User: The target is the DRBM domain of ribonuclease 3 from Lactococcus lactis subsp. lactis: DYKTELQEVLQIGGETTISYKILKEEGPAHDRSFVAAVFNNGKELGRGLGKSKKVAEQKAAENAIKGQNH

The starting antibody Fv, with heavy (HC) and light (LC) chains each numbered sequentially: VH: QLQLQESGPGLVKPSETLTLTCTVSGGSLLLIRYAWVWIRQPPGKGLEWIGHIYFNLTTFYNPSLKSRVTVSVDTSKNQFSLKLNSVAATDTALYYCARLFLGRSTAAFDIWGQGTLVTVSS VL: QSALTQPASVSGSPGQSITISCTGTSSDIGSFDYVSWYQQHPGKAPELMIYKVSKRHSGVSDRFSGSKSGNTASLTISGLQAEDEADYYCSSLTRSNTYVFGGGTKLTVL

In silico complex, binder last:
Amino acid sequence: DYKTELQEVLQIGGETTISYKILKEEGPAHDRSFVAAVFNNGKELGRGLGKSKKVAEQKAAENAIKGQNH
Amino acid sequence: QLQLQESGPGLVKPSETLTLTCTVSGGSLLLIRYAWVWIRQPPGKGLEWIGHIYFNLTTFYNPSLKSRVTVSVDTSKNQFSLKLNSVAATDTALYYCARLFLGRSTAAFDIWGQGTLVTVSS
Amino acid sequence: QSALTQPASVSGSPGQSITISCTGTSSDIGSFDYVSWYQQHPGKAPELMIYKVSKRHSGVSDRFSGSKSGNTASLTISGLQAEDEADYYCSSLTRSNTYVFGGGTKLTVL
């Protein structure tokens, strides 16, 4: 679970505030895509695309950990 | 392949400031999974953690050195540095830079530089 | 103070097993599984051997194993070989987000 790993890694580095935001929704109603971003103390760490908000957030956390921006 | 190389003076006078730089090649400094570390070893003695800096520039220092130490990053040169003020003979040591790898319940110094000897002498 | 306690030296004969202890407190080894072990040959930088108490770093022989119980971590080397002669250090994260090393153990292979 990349969201859990991201929180654990950031907590080792000290007190932290982690938040997720859905930046946009795309596509027709029956085939929606979501772009999520994850932030640490207001700074964007990564973004992810997914077919649900949950999947997009997991991808955002994964990309933040791996140092990838999409 | 990621490599770390310490650089700086081999000799520093008492009461002056020691500045060391670690050059990181083959990888980026500002990745969430990594922190960048200074560790020293007085001749014939054990390892002493000095401090480290995270991707978000948060630092933690050995309480015994905290009043004299600063660790910083220069992303344009892919380097991180140690500054130790008011040095004394007891600061004579091999100084290592290292990478701290962070993961699921993991925190370990997985890559080390060769070390650079710093002697504090008049 | 808050340094991890290791025996100053340990010895064994080729083929035997030896164990190096690393005793800390409830503020470090007792609270976390961030225990790691480092091997240092003379004139060389330390190398990571074991992390997360018991996980071997890439390329490390399965003769090396780690464990902990309470506030004490242990490194066990089985099938002792001449090249295992080195200094060994344990390390742990503390509750204050700092790191401590043990004093080091010199392993002699007789």
């Amino acid at each position: 679970d990349y969201k859990t790993e991201l929180q654990e890694v950031l907590q080792i580095g000290g007190e932290t505030t982690i938040s997720y935001k859905i930046l946009k929704e795309e596509g027709p109603a029956h085939d929606r895509s979501f772009v999520a971003a994850v932030f640490n103390n207001g700074k964007e760490l990564g973004r992810g695309l997914g077919k649900s908000k949950k999947v997009a957030e997991q991808k955002a956390a994964e990309n933040a950990i791996k140092g990838q921006n999409h | 392949q990621l490599q770390l190389q310490e650089s700086g003076p081999g000799l520093v006078k008492p009461s002056e400031t020691l500045t060391l730089t670690c050059t990181v090649s083959g990888g980026s400094l500002l990745l969430i999974r990594y922190a960048w570390v200074w560790i020293r070893q007085p001749p014939g003695k054990g390892l002493e953690w000095i401090g480290h800096i995270y991707f978000n520039l948060t630092t933690f220092y050995n309480p015994s050195l905290k009043s004299r130490v600063t660790v910083s990053v220069d992303t344009s040169k892919n380097q991180f540095s140690l500054k130790l003020n008011s040095v004394a003979a007891t600061d004579t040591a091999l100084y290592y830079c290292a990478r701290l790898f962070l993961g699921r319940s993991t925190a370990a110094f997985d890559i080390w530089g060769q070390g650079t000897l710093v002697t504090v002498s008049s | 103070q808050s340094a991890l306690t290791q025996p100053a030296s340990v010895s064994g004969s080729p083929g035997q097993s030896i164990t190096i202890s690393c005793t800390g407190t409830s503020s470090d080894i007792g609270s976390f599984d961030y225990v790691s072990w480092y091997q240092q040959h003379p004139g060389k930088a330390p190398e990571l051997m074991i992390y997360k108490v018991s996980k071997r770093h890439s390329g490390v022989s399965d003769r090396f194993s780690g464990s902990k119980s309470g506030n004490t971590a242990s490194l066990t080397i089985s099938g002792l070989q001449a090249e295992d002669e080195a200094d060994y250090y344990c390390s742990s994260l503390t509750r204050s987000n700092t790191y401590v090393f043990g004093g080091g153990t010199k392993l002699t292979v007789l």

Expert: All structures and binding effects described here are predicted, not measured.

User: What do HC L102Y and LC Y99F do?

Expert: The pair is predicted to be very harmful. HC Leu102, in CDR-H3, originally rests against Val9 and Ile12 on a target helix, while LC Tyr99, in CDR-L3, grazes Ile12. The variant has no reliable pose, so crowding by the new tyrosine ring is only a possibility.

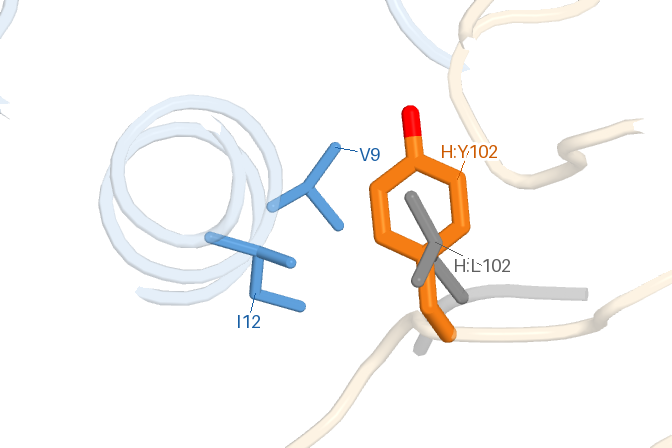
HC L102Y beside target Val9 and Ile12, with the old side chain gray, the new one orange and target residues blue. These views use one predicted model apiece and draw its polar contacts as dashes; only those that persist from model to model count as bonds in the text.

User: What about HC R33S with HC R104I?

Expert: This ranks far worse than the start and cannot be placed confidently. HC Arg33, in CDR-H1, normally forms a salt bridge with target Glu5 and contacts Ile65, while HC Arg104, in CDR-H3, lies against Glu5. Losing positive charge near that glutamate may be costly, though this variant cannot separate the mutations.

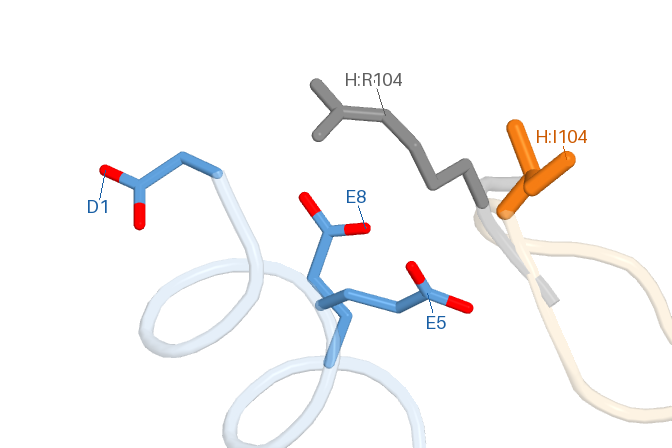
HC R104I with target Asp1, Glu5 and Glu8.

User: And HC R104I alone?

Expert: It is predicted to be harmless, and the start remains the best design so far. Isoleucine keeps the contact with target Glu5, although HC Ile32 loses target Val9. This points to R33S as the likelier problem in the previous pair.

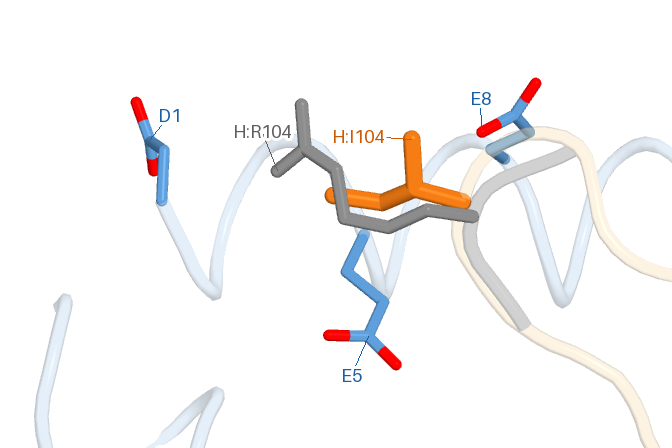
HC R104I near target Asp1, Glu5 and Glu8.

User: How do HC Y54R and HC L102W fare?

Expert: The modelled interaction gets weaker. HC Tyr54, in CDR-H2, starts against target Ile12 and Gly13, hydrogen bonding to the Ile12 backbone. Arginine may suit that uncharged patch poorly, or tryptophan may overfill the leucine's space, but the new arrangement is uncertain.

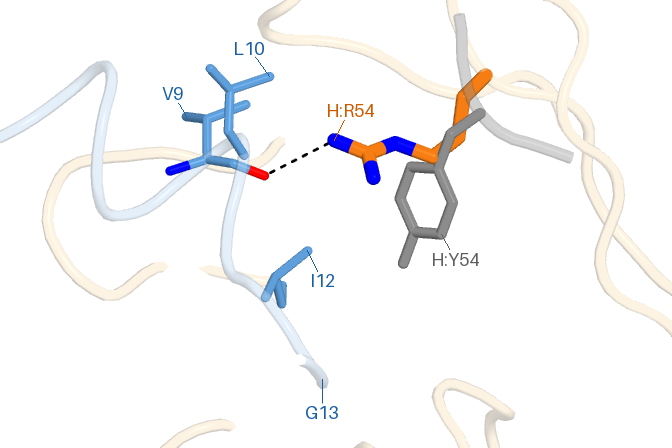
HC Y54R with target Val9, Leu10, Ile12 and Gly13.

User: What happens with HC G103S and LC Y34Q?

Expert: The variant ranks worse and lacks a dependable pose. HC Gly103, in CDR-H3, ordinarily skims target Glu5, Glu8 and Val9, and LC Tyr34, in CDR-L1, covers Ile12. Serine might strain the loop, while glutamine offers less nonpolar surface than tyrosine.

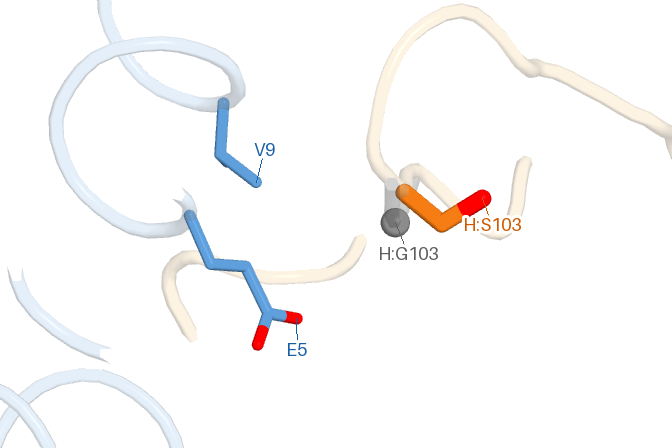
HC G103S with target Glu5 and Val9.

User: And HC L102Y with HC R104M?

Expert: They are predicted to be harmful. The original residues meet target Val9, Ile12 and Glu5, but their replacements cannot be located reliably. An aromatic at HC 102 again accompanies a setback, suggesting that leucine's shape matters.

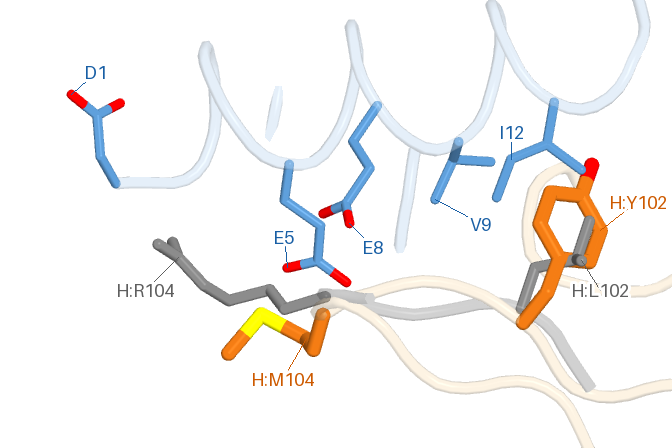
HC L102Y and R104M with target Asp1, Glu5, Glu8, Val9 and Ile12.

User: What about HC Y54T and HC S105R?

Expert: The ranking is about the same, so neither is kept. Threonine retains target Gly13 but loses Ile12, and HC Arg105, in CDR-H3, gives up serine's hydrogen bonding to target Glu8. HC Arg104 may compensate, leaving target Glu5 to contact Thr4 and form a salt bridge with Glu8.

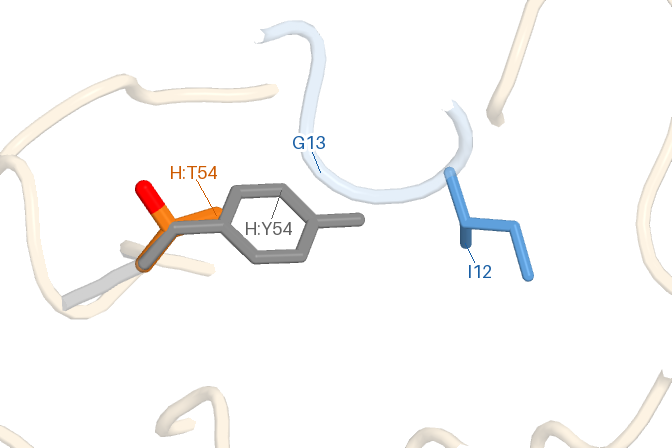
HC Y54T with target Ile12 and Gly13.

User: What does HC R33G do?

Expert: The modelled interaction gets much weaker, and no trustworthy pose emerges. Glycine removes the side chain that reaches target Glu5 and Ile65, and may also loosen the loop. This single mutation shows that the position matters in itself.

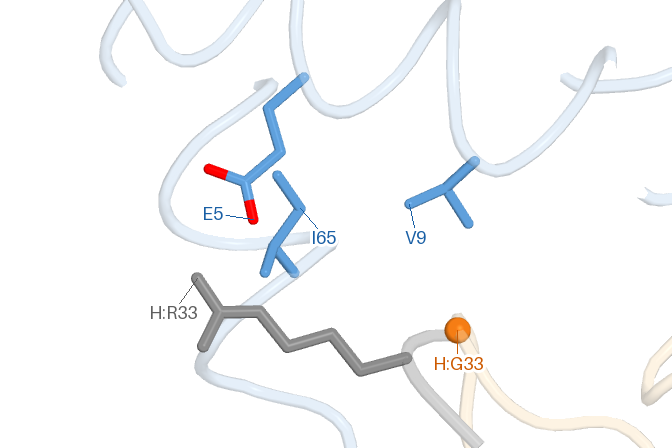
HC R33G with target Glu5, Val9 and Ile65.

User: And HC N56T?

Expert: It ranks better and becomes the best design so far. Both asparagine and threonine at this CDR-H2 position only brush target Asn40. HC Arg104 gains contact with target Thr4, but the contacts offer no clear explanation.

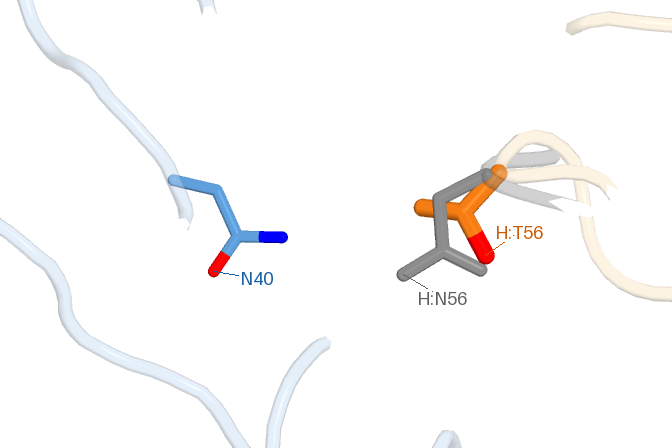
HC N56T with target Asn40.

User: On that background, what about HC L102D and LC N97S?

Expert: They are predicted to be very harmful, with the pose left uncertain. Aspartate puts a charge where leucine meets target Val9 and Ile12, probably a costly place to bury one. LC Asn97, in CDR-L3, only grazes target Gln11, Ile12 and Gly14, but its replacement could contribute.

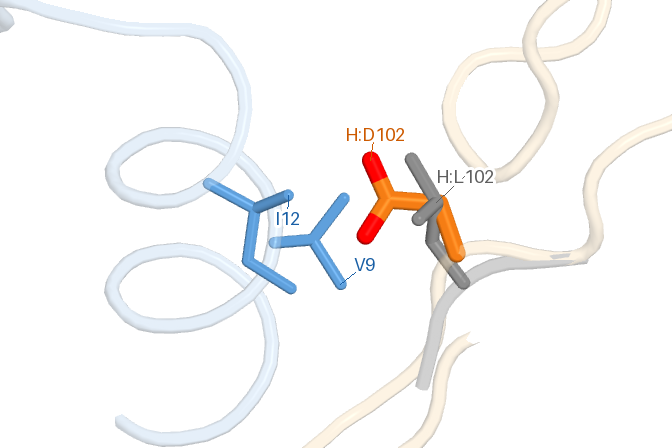
HC L102D, laid onto the earlier design's pose, with target Val9 and Ile12.

User: How do HC L30T, HC L102F and LC N97Q fare?

Expert: They rank far worse than the best design so far and give no convincing placement. HC Leu30, in CDR-H1, is only in faint contact with target His70, and LC Asn97 is similarly peripheral. Phenylalanine is therefore the main suspect: hydrophobicity alone may not suffice beside target Val9 and Ile12.

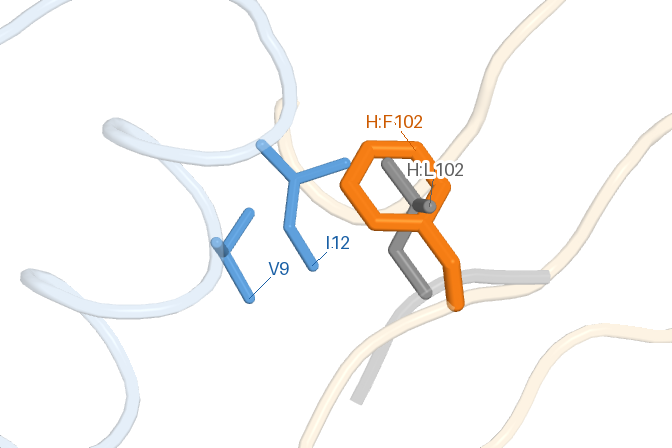
HC L102F with target Val9 and Ile12.

User: What happens with HC A35Q and LC N97R?

Expert: The modelled interaction gets stronger, and both are carried forward. Unlike asparagine, LC Arg97 hydrogen bonds to the target Gln11 backbone and lies firmly against Ile12 and Gly14, plausibly because it is long enough to reach the helix end. HC Gln35, in CDR-H1, brushes target Ile12 and Gly13, where alanine makes no lasting contact. HC Tyr54 meanwhile loses its hold on Ile12. Neither mutation can be credited alone.

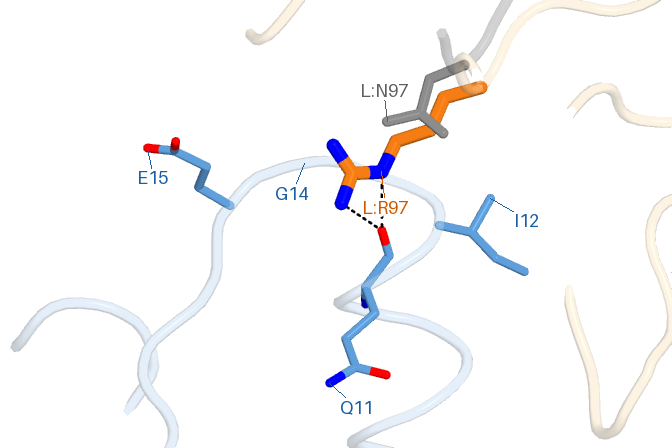
LC N97R with target Gln11, Ile12, Gly14 and Glu15.

User: And HC F55Y with HC F60N?

Expert: This CDR-H2 pair is predicted to be helpful and joins the best design so far. HC Tyr55 preserves the ring's packing against target Leu10 and Leu45 and adds a hydrogen bond to Asn40, as its hydroxyl allows. HC Asn60 drops phenylalanine's contact with target Gly13, and HC Arg33 loses target Ile65. The new bond may outweigh those losses, though F60N could also help.

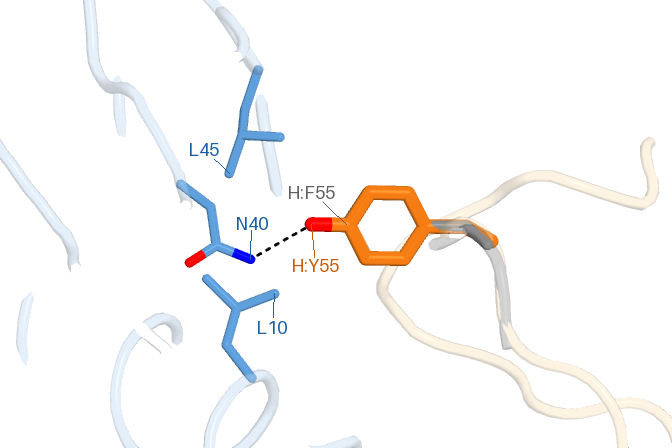
HC F55Y with target Leu10, Asn40 and Leu45.

User: What does HC R104I do here?

Expert: The modelled interaction is essentially unchanged, and the mutation is not kept. Isoleucine loses target Thr4 but still meets Glu5 and Glu8, so positive charge seems dispensable at this position.

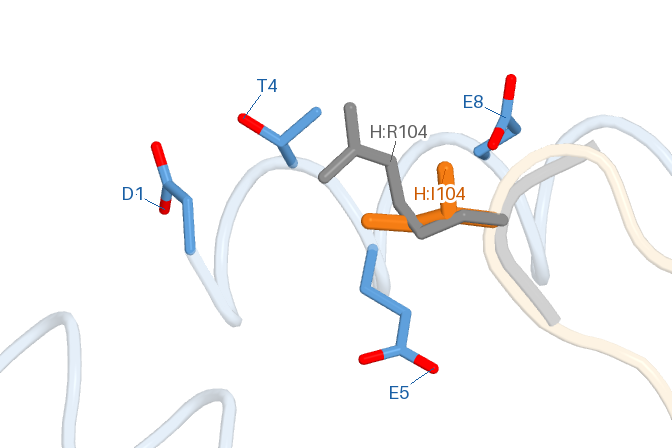
HC R104I with target Asp1, Thr4, Glu5 and Glu8.

User: And HC R33N?

Expert: It ranks worse. The salt bridge gives way to glancing contacts with target Glu5, Val9, Ile65 and Lys66, although HC Ile32 picks up Ile65. Asparagine presumably lacks the reach and charge to replace arginine.

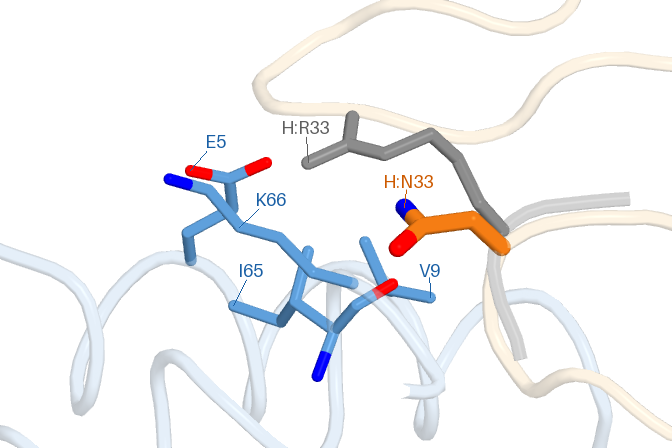
HC R33N with target Glu5, Val9, Ile65 and Lys66.

User: What about HC Q35Y, HC N60F and HC R104I?

Expert: Together they are predicted to be very harmful. HC Tyr35 engages target Ile12 and Gly13 more closely than glutamine, with packing and backbone hydrogen bonds. HC Phe60 grazes Gly13, and HC Ile104 keeps target Glu5 and Glu8 but not Thr4. HC Tyr55 loses its bond to target Asn40, which may matter, but the contacts do not explain so large a drop.

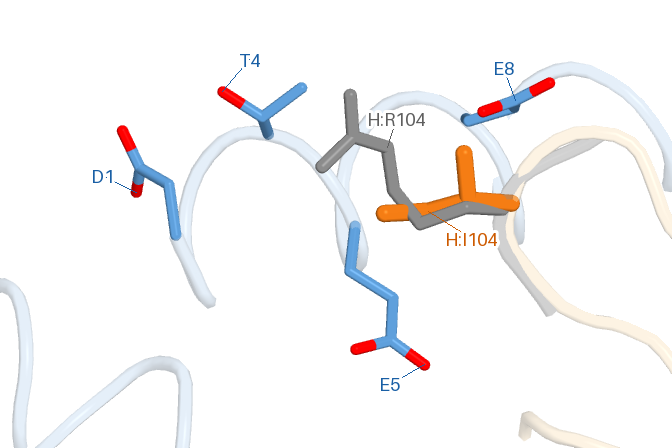
HC R104I beside target Asp1, Thr4, Glu5 and Glu8.

User: How do HC T56N, HC R104I and LC G30R fare?

Expert: The variant ranks better, and all three are kept. Neither HC 56, now asparagine again, nor LC 30, in CDR-L1, contacts the target consistently before or after. HC Ile104 again gives up only target Thr4, and HC Ser105 loses its backbone hydrogen bond to target Glu8. These contacts leave the gain unexplained.

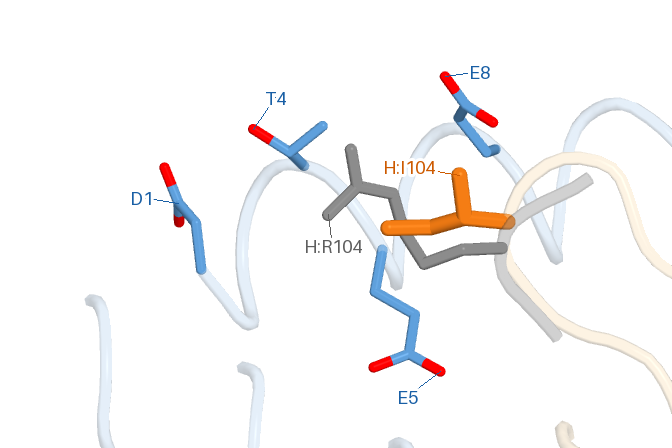
HC R104I near target Asp1, Thr4, Glu5 and Glu8.

User: Which design is best overall?

Expert: That last variant, which ranks far better than the start and has a confidently predicted interface. It carries HC A35Q, F55Y, F60N and R104I, plus LC G30R and N97R: VH: QLQLQESGPGLVKPSETLTLTCTVSGGSLLLIRYQWVWIRQPPGKGLEWIGHIYYNLTTNYNPSLKSRVTVSVDTSKNQFSLKLNSVAATDTALYYCARLFLGISTAAFDIWGQGTLVTVSS VL: QSALTQPASVSGSPGQSITISCTGTSSDIRSFDYVSWYQQHPGKAPELMIYKVSKRHSGVSDRFSGSKSGNTASLTISGLQAEDEADYYCSSLTRSRTYVFGGGTKLTVL

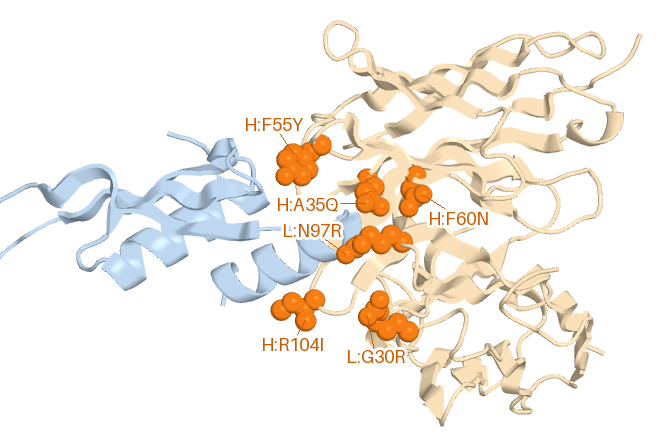
The whole final complex, with the target pale blue, the binder pale orange and side chains that differ from the start as orange spheres.

User: What does this target want from a binder?

Expert: The predictions favor nonpolar packing edged by polar anchors. HC Leu102 covers target Val9 and Ile12, with LC Tyr34 and Leu93 also against Ile12, while HC Ile32 meets target Leu6, Leu10, Leu45 and Ala64. The best supported anchor is the long, positive HC Arg33, paired with target Glu5. HC Tyr55 combines aromatic packing with a bond to target Asn40, and LC Arg97 reaches the target backbone at Gln11, Ile12 and Gly14, though each arrives with another mutation. HC 104 accepts arginine or isoleucine.

The predictions disfavor short, neutral residues at HC 33 and, on evidence from combined mutations only, aromatic or acidic residues at HC 102 and tyrosine at HC 35.